Engineer: The surface this nanobody covers is mostly β-strand, with exposed valines and leucines among charged side chains. It belongs to a membrane protein from Micromonosporaceae.

Target: MKRSLASIALMGATVMLMSACQKTATGPLETRYELTGDAQATVTPSITSVDDSGEPRTVTEEKANVPWSQLLVINQGETVLEATPSKGALACRIVVEKKEVAKVTGASGQKVTCKAGVGE

Starting nanobody: QVQLQESGGGLEQPGGSLRLSCATSGVTVSTSTIGWYRQAPGKQRELVATFVSRSRIFYADFVEGRFTISRDNAKNTVYLQMNGLRPEDTAVYYCHAIARDTPSGKYYAYWGQGTQVTVSS

Predicted structure:
Amino acid sequence: MKRSLASIALMGATVMLMSACQKTATGPLETRYELTGDAQATVTPSITSVDDSGEPRTVTEEKANVPWSQLLVINQGETVLEATPSKGALACRIVVEKKEVAKVTGASGQKVTCKAGVGE
Amino acid sequence: QVQLQESGGGLEQPGGSLRLSCATSGVTVSTSTIGWYRQAPGKQRELVATFVSRSRIFYADFVEGRFTISRDNAKNTVYLQMNGLRPEDTAVYYCHAIARDTPSGKYYAYWGQGTQVTVSS
């Protein structure tokens, strides 16, 4: 049984309000993850983010080259990028909808961790 | 065990069309995060279109309605229909999937080898 039939009249008003509301970012957000460092280093990046089920999920990429970047579409919540370089120092960065929200530079050979809250 | 194999790239004229295919094994395409990225020479790899979940699809803004992602669950294949091609669409197109490794229970990201799309100017 459909429950939202009473909303039909609001849809007409919603069309006019949609132009005013298009700036509200409540849906999934484009999030860019970046690792920079020694050009001959490799990394095994792990990204934790909230998936469509509402649960955190950690995704790993084996033995990637530096510089490395990944753009994902994720839901609101905490996101984490972790990686350890094979050599040299590594920096991580998280950018949500073109705004840098985390940046960490690690010591040579050390794991870096970038954490950020995403959306509202 | 996961394999992604792209095909369907080629040379096309502006305004033309191509259909890319990503044949998969070891991935359940009906429920997976799976889609298309592209990388032009000297540029960062960028998202084109992806299934985020069973029914949610995301398109990058530059797609502007020209590309359509779809899938055939029986064939474990994901497609990118590319219409209205422009010279700036010239890139290597990669299939990307997130799949659960059954023995460990962990999720991994996988990439195909890519297929070249060239749009003449």

Analyst: Every structure and binding effect here comes from computation, not measurement. Numbering is sequential along each chain. The binder's CDR3 pairs backbone to backbone with target Thr60, CDR2 covers target Val73 and Asp52, and the framework rests on target Leu71.

Engineer: What does p.Tyr108Phe + p.Ala109Glu do in CDR3?

Analyst: It brings a large predicted loss. Phe108 gives up tyrosine's contacts with target Thr60 and Glu62. Glu109 lies against target Val59 but lacks alanine's backbone hydrogen bond to Thr60, suggesting weaker strand pairing.

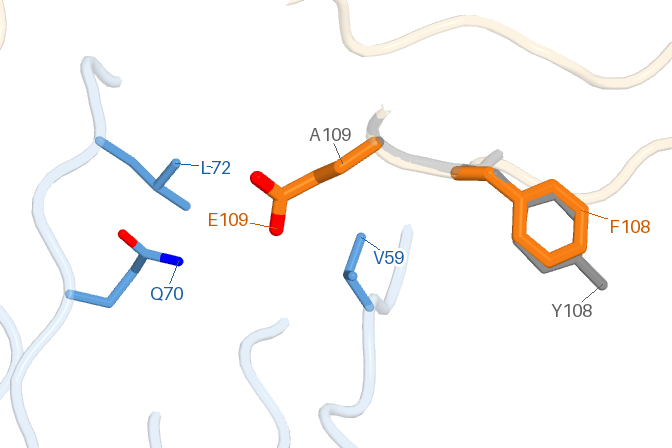
Binder p.Tyr108Phe + p.Ala109Glu, with old side chains gray, new ones orange, and target Val59, Gln70 and Leu72 blue. In every panel, a dashed line is a polar contact in that particular model; only those that persist from model to model count as bonds in the text.

Engineer: And p.Phe58Leu + p.Tyr108Phe, spanning CDR2 and CDR3?

Analyst: The modelled interface deteriorates. The smaller Leu58 reaches target Glu30 but no longer Val73, while Phe108 keeps target Thr60 and loses Glu62. Either could be responsible.

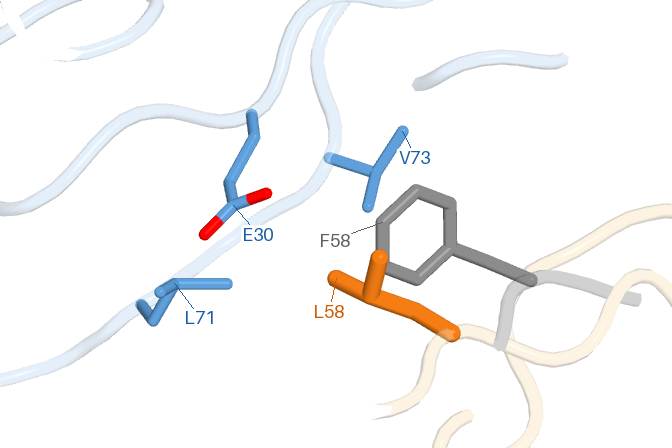
Binder p.Phe58Leu beside target Glu30, Leu71 and Val73.

Engineer: How does p.Arg54Pro fare in CDR2?

Analyst: This candidate is a better predicted binder and becomes the current lead. Neither residue holds a contact with the target, so contacts don't explain it. Proline may steady the loop.

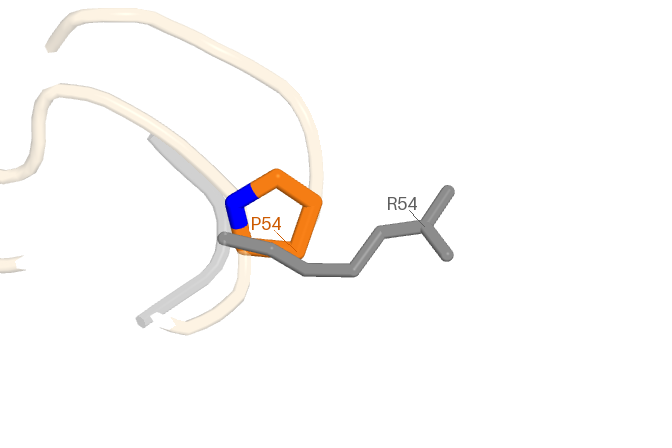
Binder p.Arg54Pro, with no target residue nearby.

Engineer: What about p.Lys106Arg in CDR3?

Analyst: Predicted binding is essentially unchanged, so the current lead keeps lysine. Both side chains are positive, and neither consistently meets the target.

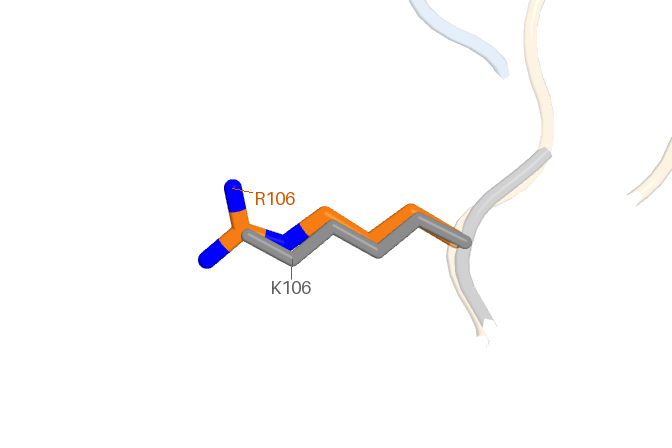
Binder p.Lys106Arg, with no target residue nearby.

Engineer: And p.His96Ser + p.Tyr108Asn, in the same loop?

Analyst: The pair is expected to reduce affinity sharply. Ser96 loses histidine's glancing contact with target Gln70 and Leu72. Asn108 hydrogen-bonds to target Thr60, which may be poor compensation for a ring lying across Thr60 and Glu62.

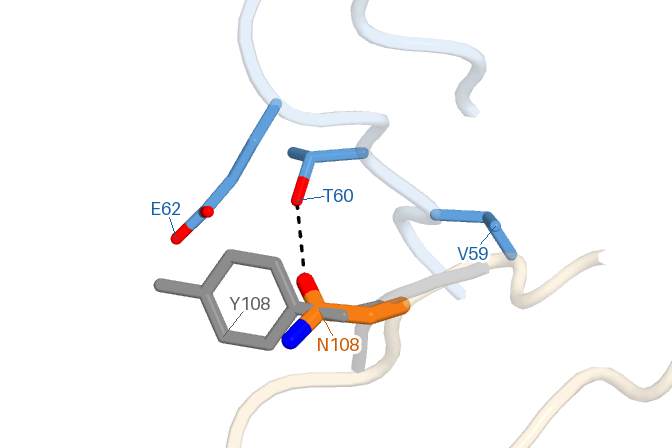
Binder p.Tyr108Asn beside target Val59, Thr60 and Glu62.

Engineer: What comes of p.Val52Ile + p.Ser53Thr in CDR2?

Analyst: A predicted loss. Ile52 meets target Val73 as valine does, but Thr53 only grazes target Asp52, losing serine's hydrogen bond. The added methyl may misalign the hydroxyl, though isoleucine could contribute too.

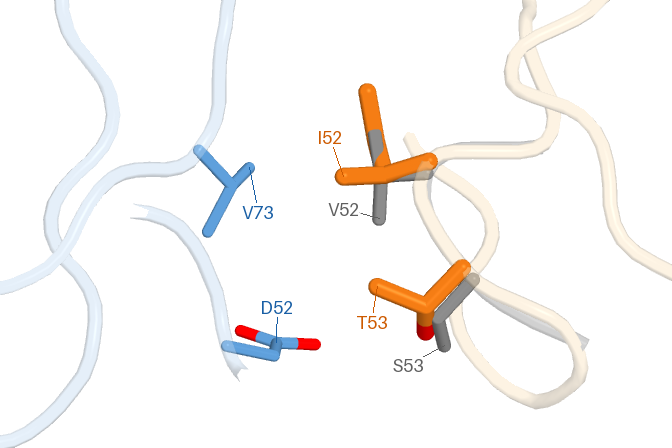
Binder p.Val52Ile + p.Ser53Thr beside target Asp52 and Val73.

Engineer: And p.Arg56Gly + p.Phe58Ser, also in CDR2?

Analyst: They are predicted to destabilize the complex greatly, and the binder cannot be placed reliably. Arg56 supplies a salt bridge to target Asp52 and contact with Pro28, while Phe58 covers target Glu30 and Val73. Removing both probably costs CDR2 much of its grip.

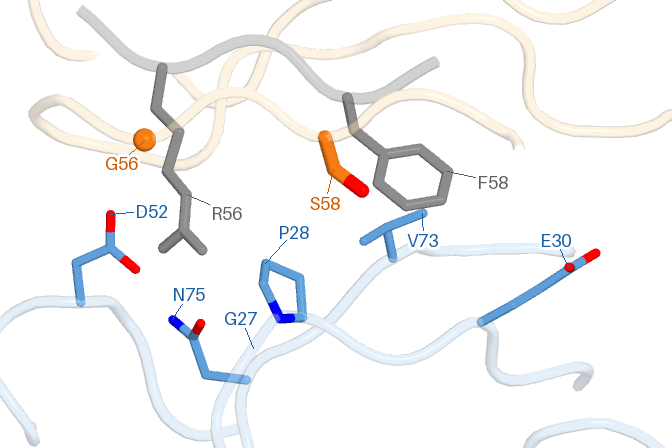
Binder p.Arg56Gly + p.Phe58Ser near target Pro28, Glu30, Asp52 and Val73.

Engineer: What does p.Tyr108Val do alone?

Analyst: The modelled interface deteriorates severely. Valine just brushes target Thr60 and misses Glu62. The binder shifts, and its Tyr37 leaves target Leu71. A short, branched side chain apparently cannot replace tyrosine's reach.

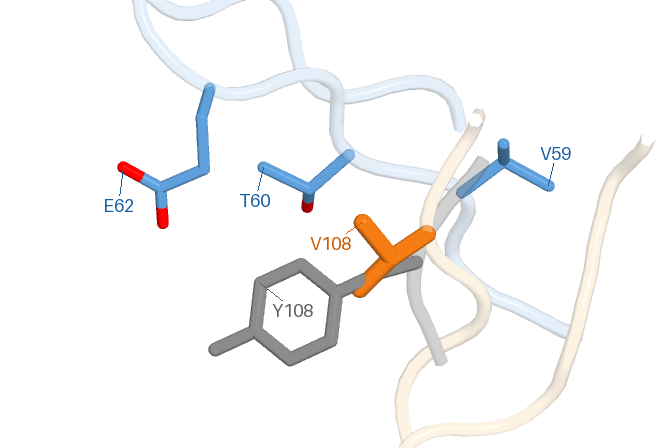
Binder p.Tyr108Val beside target Val59, Thr60 and Glu62.

Engineer: How about p.Phe58Pro + p.Tyr107Phe, in CDR2 and CDR3?

Analyst: That candidate is a much poorer predicted binder. Phe107 preserves the contacts with target Arg57, Val59 and Thr60, whereas Pro58 keeps target Val73 but loses Glu30. Binder Thr33 and Gln44 also lose hydrogen bonds. Proline distorting the backbone is plausible, but not isolated.

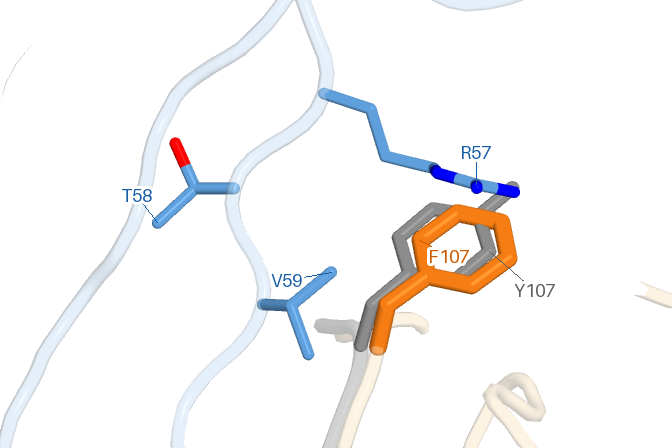
Binder p.Tyr107Phe beside target Arg57, Thr58 and Val59.

Engineer: And p.Thr28Asn + p.Val52Leu, in CDR1 and CDR2?

Analyst: The modelled interface improves, and both join Pro54 in the current lead. Leu52 spans target Leu71 and Val73, where valine reaches only Val73, although binder Tyr37 loses Leu71. Binder position 28 makes no lasting contact either way. Fuller coverage of the hydrophobic patch may explain the gain, but neither substitution appears alone.

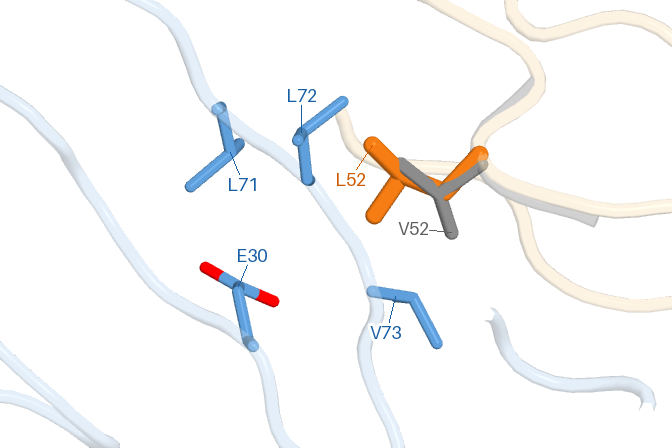
Binder p.Val52Leu beside target Glu30, Leu71 and Val73.

Engineer: What happens next door with p.Ser53Gly?

Analyst: It is expected to reduce affinity. Glycine has no hydroxyl, and the hydrogen bond to target Asp52 fades to a faint touch. As with threonine, losing that bond seems costly.

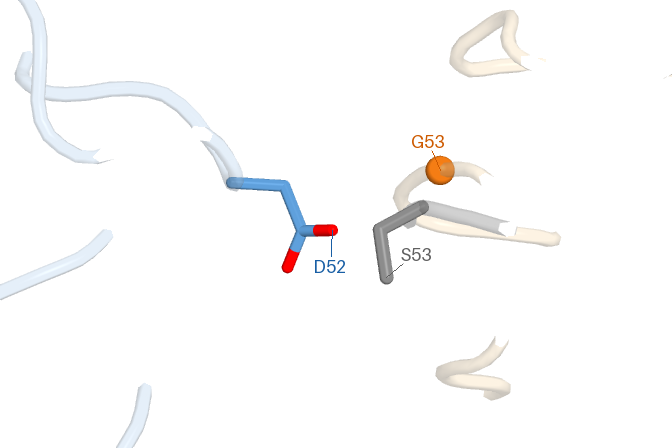
Binder p.Ser53Gly beside target Asp52.

Engineer: And p.Phe58Tyr + p.Tyr107Pro?

Analyst: This gives a predicted loss. In the current lead, Phe58 rests on target Leu71. Tyr58 instead meets target Val73 and Glu30, hydrogen-bonding to the latter. Pro107 retains tyrosine's packing and backbone bond, so the contacts offer no clear explanation.

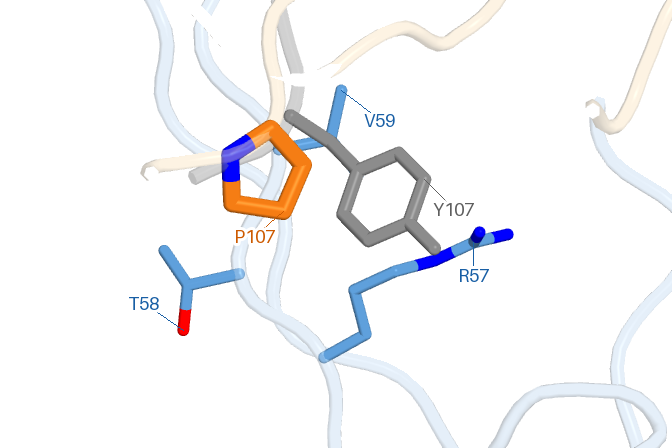
Binder p.Tyr107Pro beside target Arg57, Thr58 and Val59.

Engineer: How does p.Tyr108Phe + p.Ala109Glu behave on the current lead?

Analyst: Again the predicted loss is large. Phe108 keeps target Thr60 but loses Glu62. Glu109 gains a hydrogen bond to target Gln70, yet forfeits the backbone bond to Thr60 and sits near target Glu61, whose like charge probably repels it.

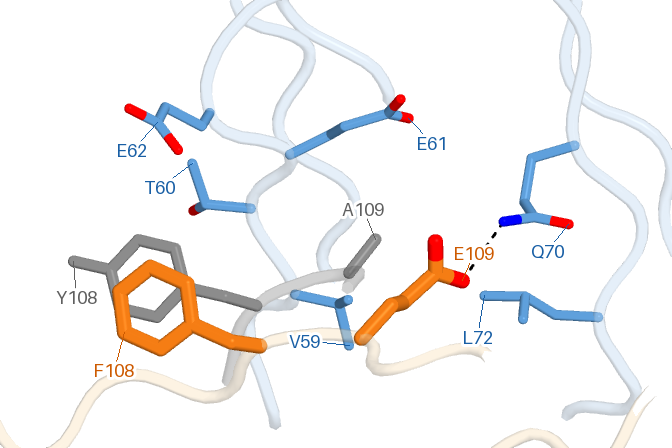
Binder p.Tyr108Phe + p.Ala109Glu near target Thr60, Glu61, Glu62 and Gln70.

Engineer: And p.Ala109Glu by itself?

Analyst: It is predicted to destabilize the complex severely, leaving no trustworthy binding arrangement. Ala109 bonds to the backbone of target Thr60 and fits against Glu61. Glutamate alone is enough to spoil this, probably through bulk, charge or both.

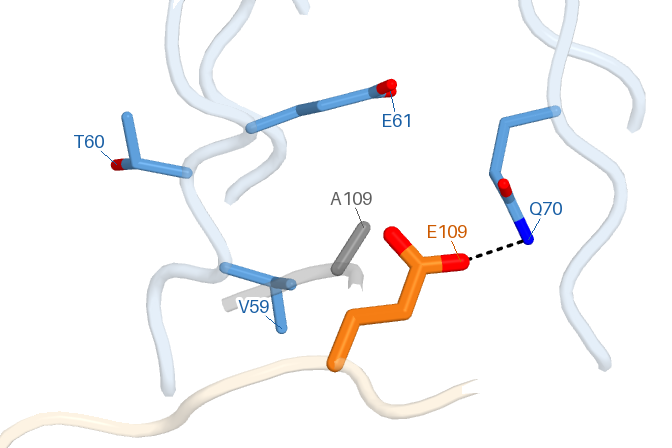
Binder p.Ala109Glu near target Val59, Thr60, Glu61 and Gln70.

Engineer: What about p.Leu52Arg + p.Tyr107Pro?

Analyst: The result is a far poorer predicted binder. Arg52 forms a salt bridge with target Asp52 and a hydrogen bond to Asn75, but abandons Leu71 as the binder shifts. Pro107 keeps the existing contacts. The polar gains may not repay lost hydrophobic cover, though proline could share the blame.

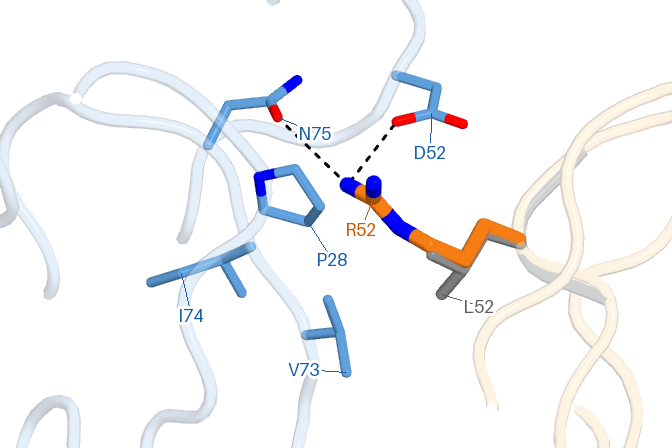
Binder p.Leu52Arg near target Pro28, Asp52, Val73 and Asn75.

Engineer: And p.Arg100Gly + p.Thr102Pro in CDR3?

Analyst: The pair is expected to enhance affinity and enters the current lead. Neither position steadily touches the target before or after, but binder Gly105 and Tyr107 gain backbone hydrogen bonds with target Thr58. Glycine and proline may reshape the loop so that strand pairing extends.

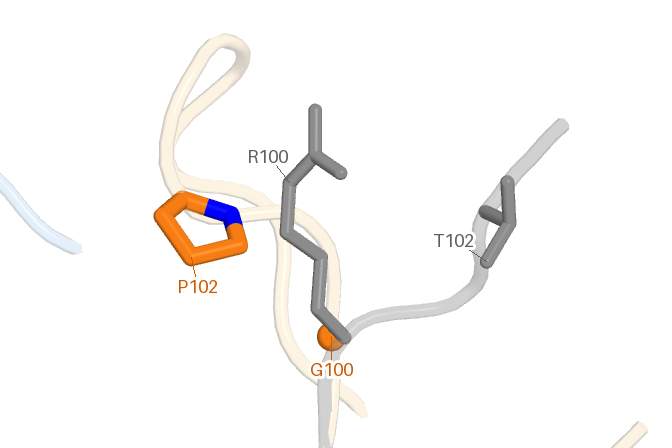
Binder p.Arg100Gly + p.Thr102Pro, with no target residue nearby.

Engineer: Which candidate is best overall?

Analyst: That one, carrying p.Thr28Asn + p.Val52Leu + p.Arg54Pro + p.Arg100Gly + p.Thr102Pro. It is a far better predicted binder than the start, with a confidently modelled interface.

Final nanobody: QVQLQESGGGLEQPGGSLRLSCATSGVNVSTSTIGWYRQAPGKQRELVATFLSPSRIFYADFVEGRFTISRDNAKNTVYLQMNGLRPEDTAVYYCHAIAGDPPSGKYYAYWGQGTQVTVSS

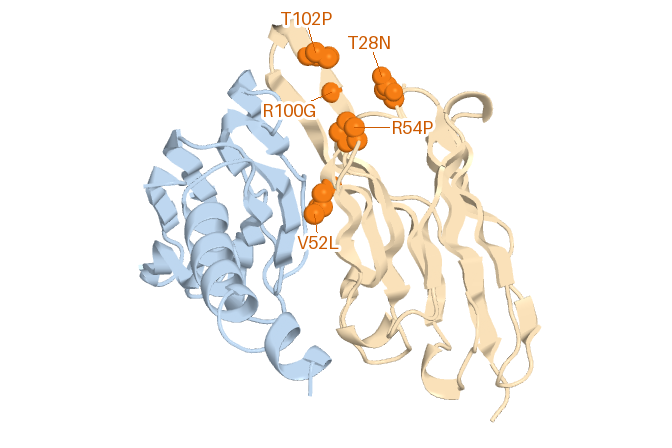
The final complex, with the target pale blue, the binder pale orange and substituted side chains as orange spheres.

Engineer: So what does this target want from a binder?

Analyst: The predictions favor a CDR3 whose positions 105, 107 and 109 pair with the backbone at target Thr58 and Thr60. Keep binder Tyr107 over target Arg57 and Val59, tyrosine's broad ring at 108, and a small alanine at 109. In CDR2, they favor hydrophobic Leu52 and Phe58 over the target's Leu71 and Val73 patch, with Arg56 alongside. Serine is preferred at binder position 53, although its bond to target Asp52 is not evident in the final model. Proline or glycine can help at loop positions away from the target. Avoid glutamate at binder position 109, smaller side chains at 108 or 58, and trading hydrophobic cover or backbone pairing for new polar side-chain contacts.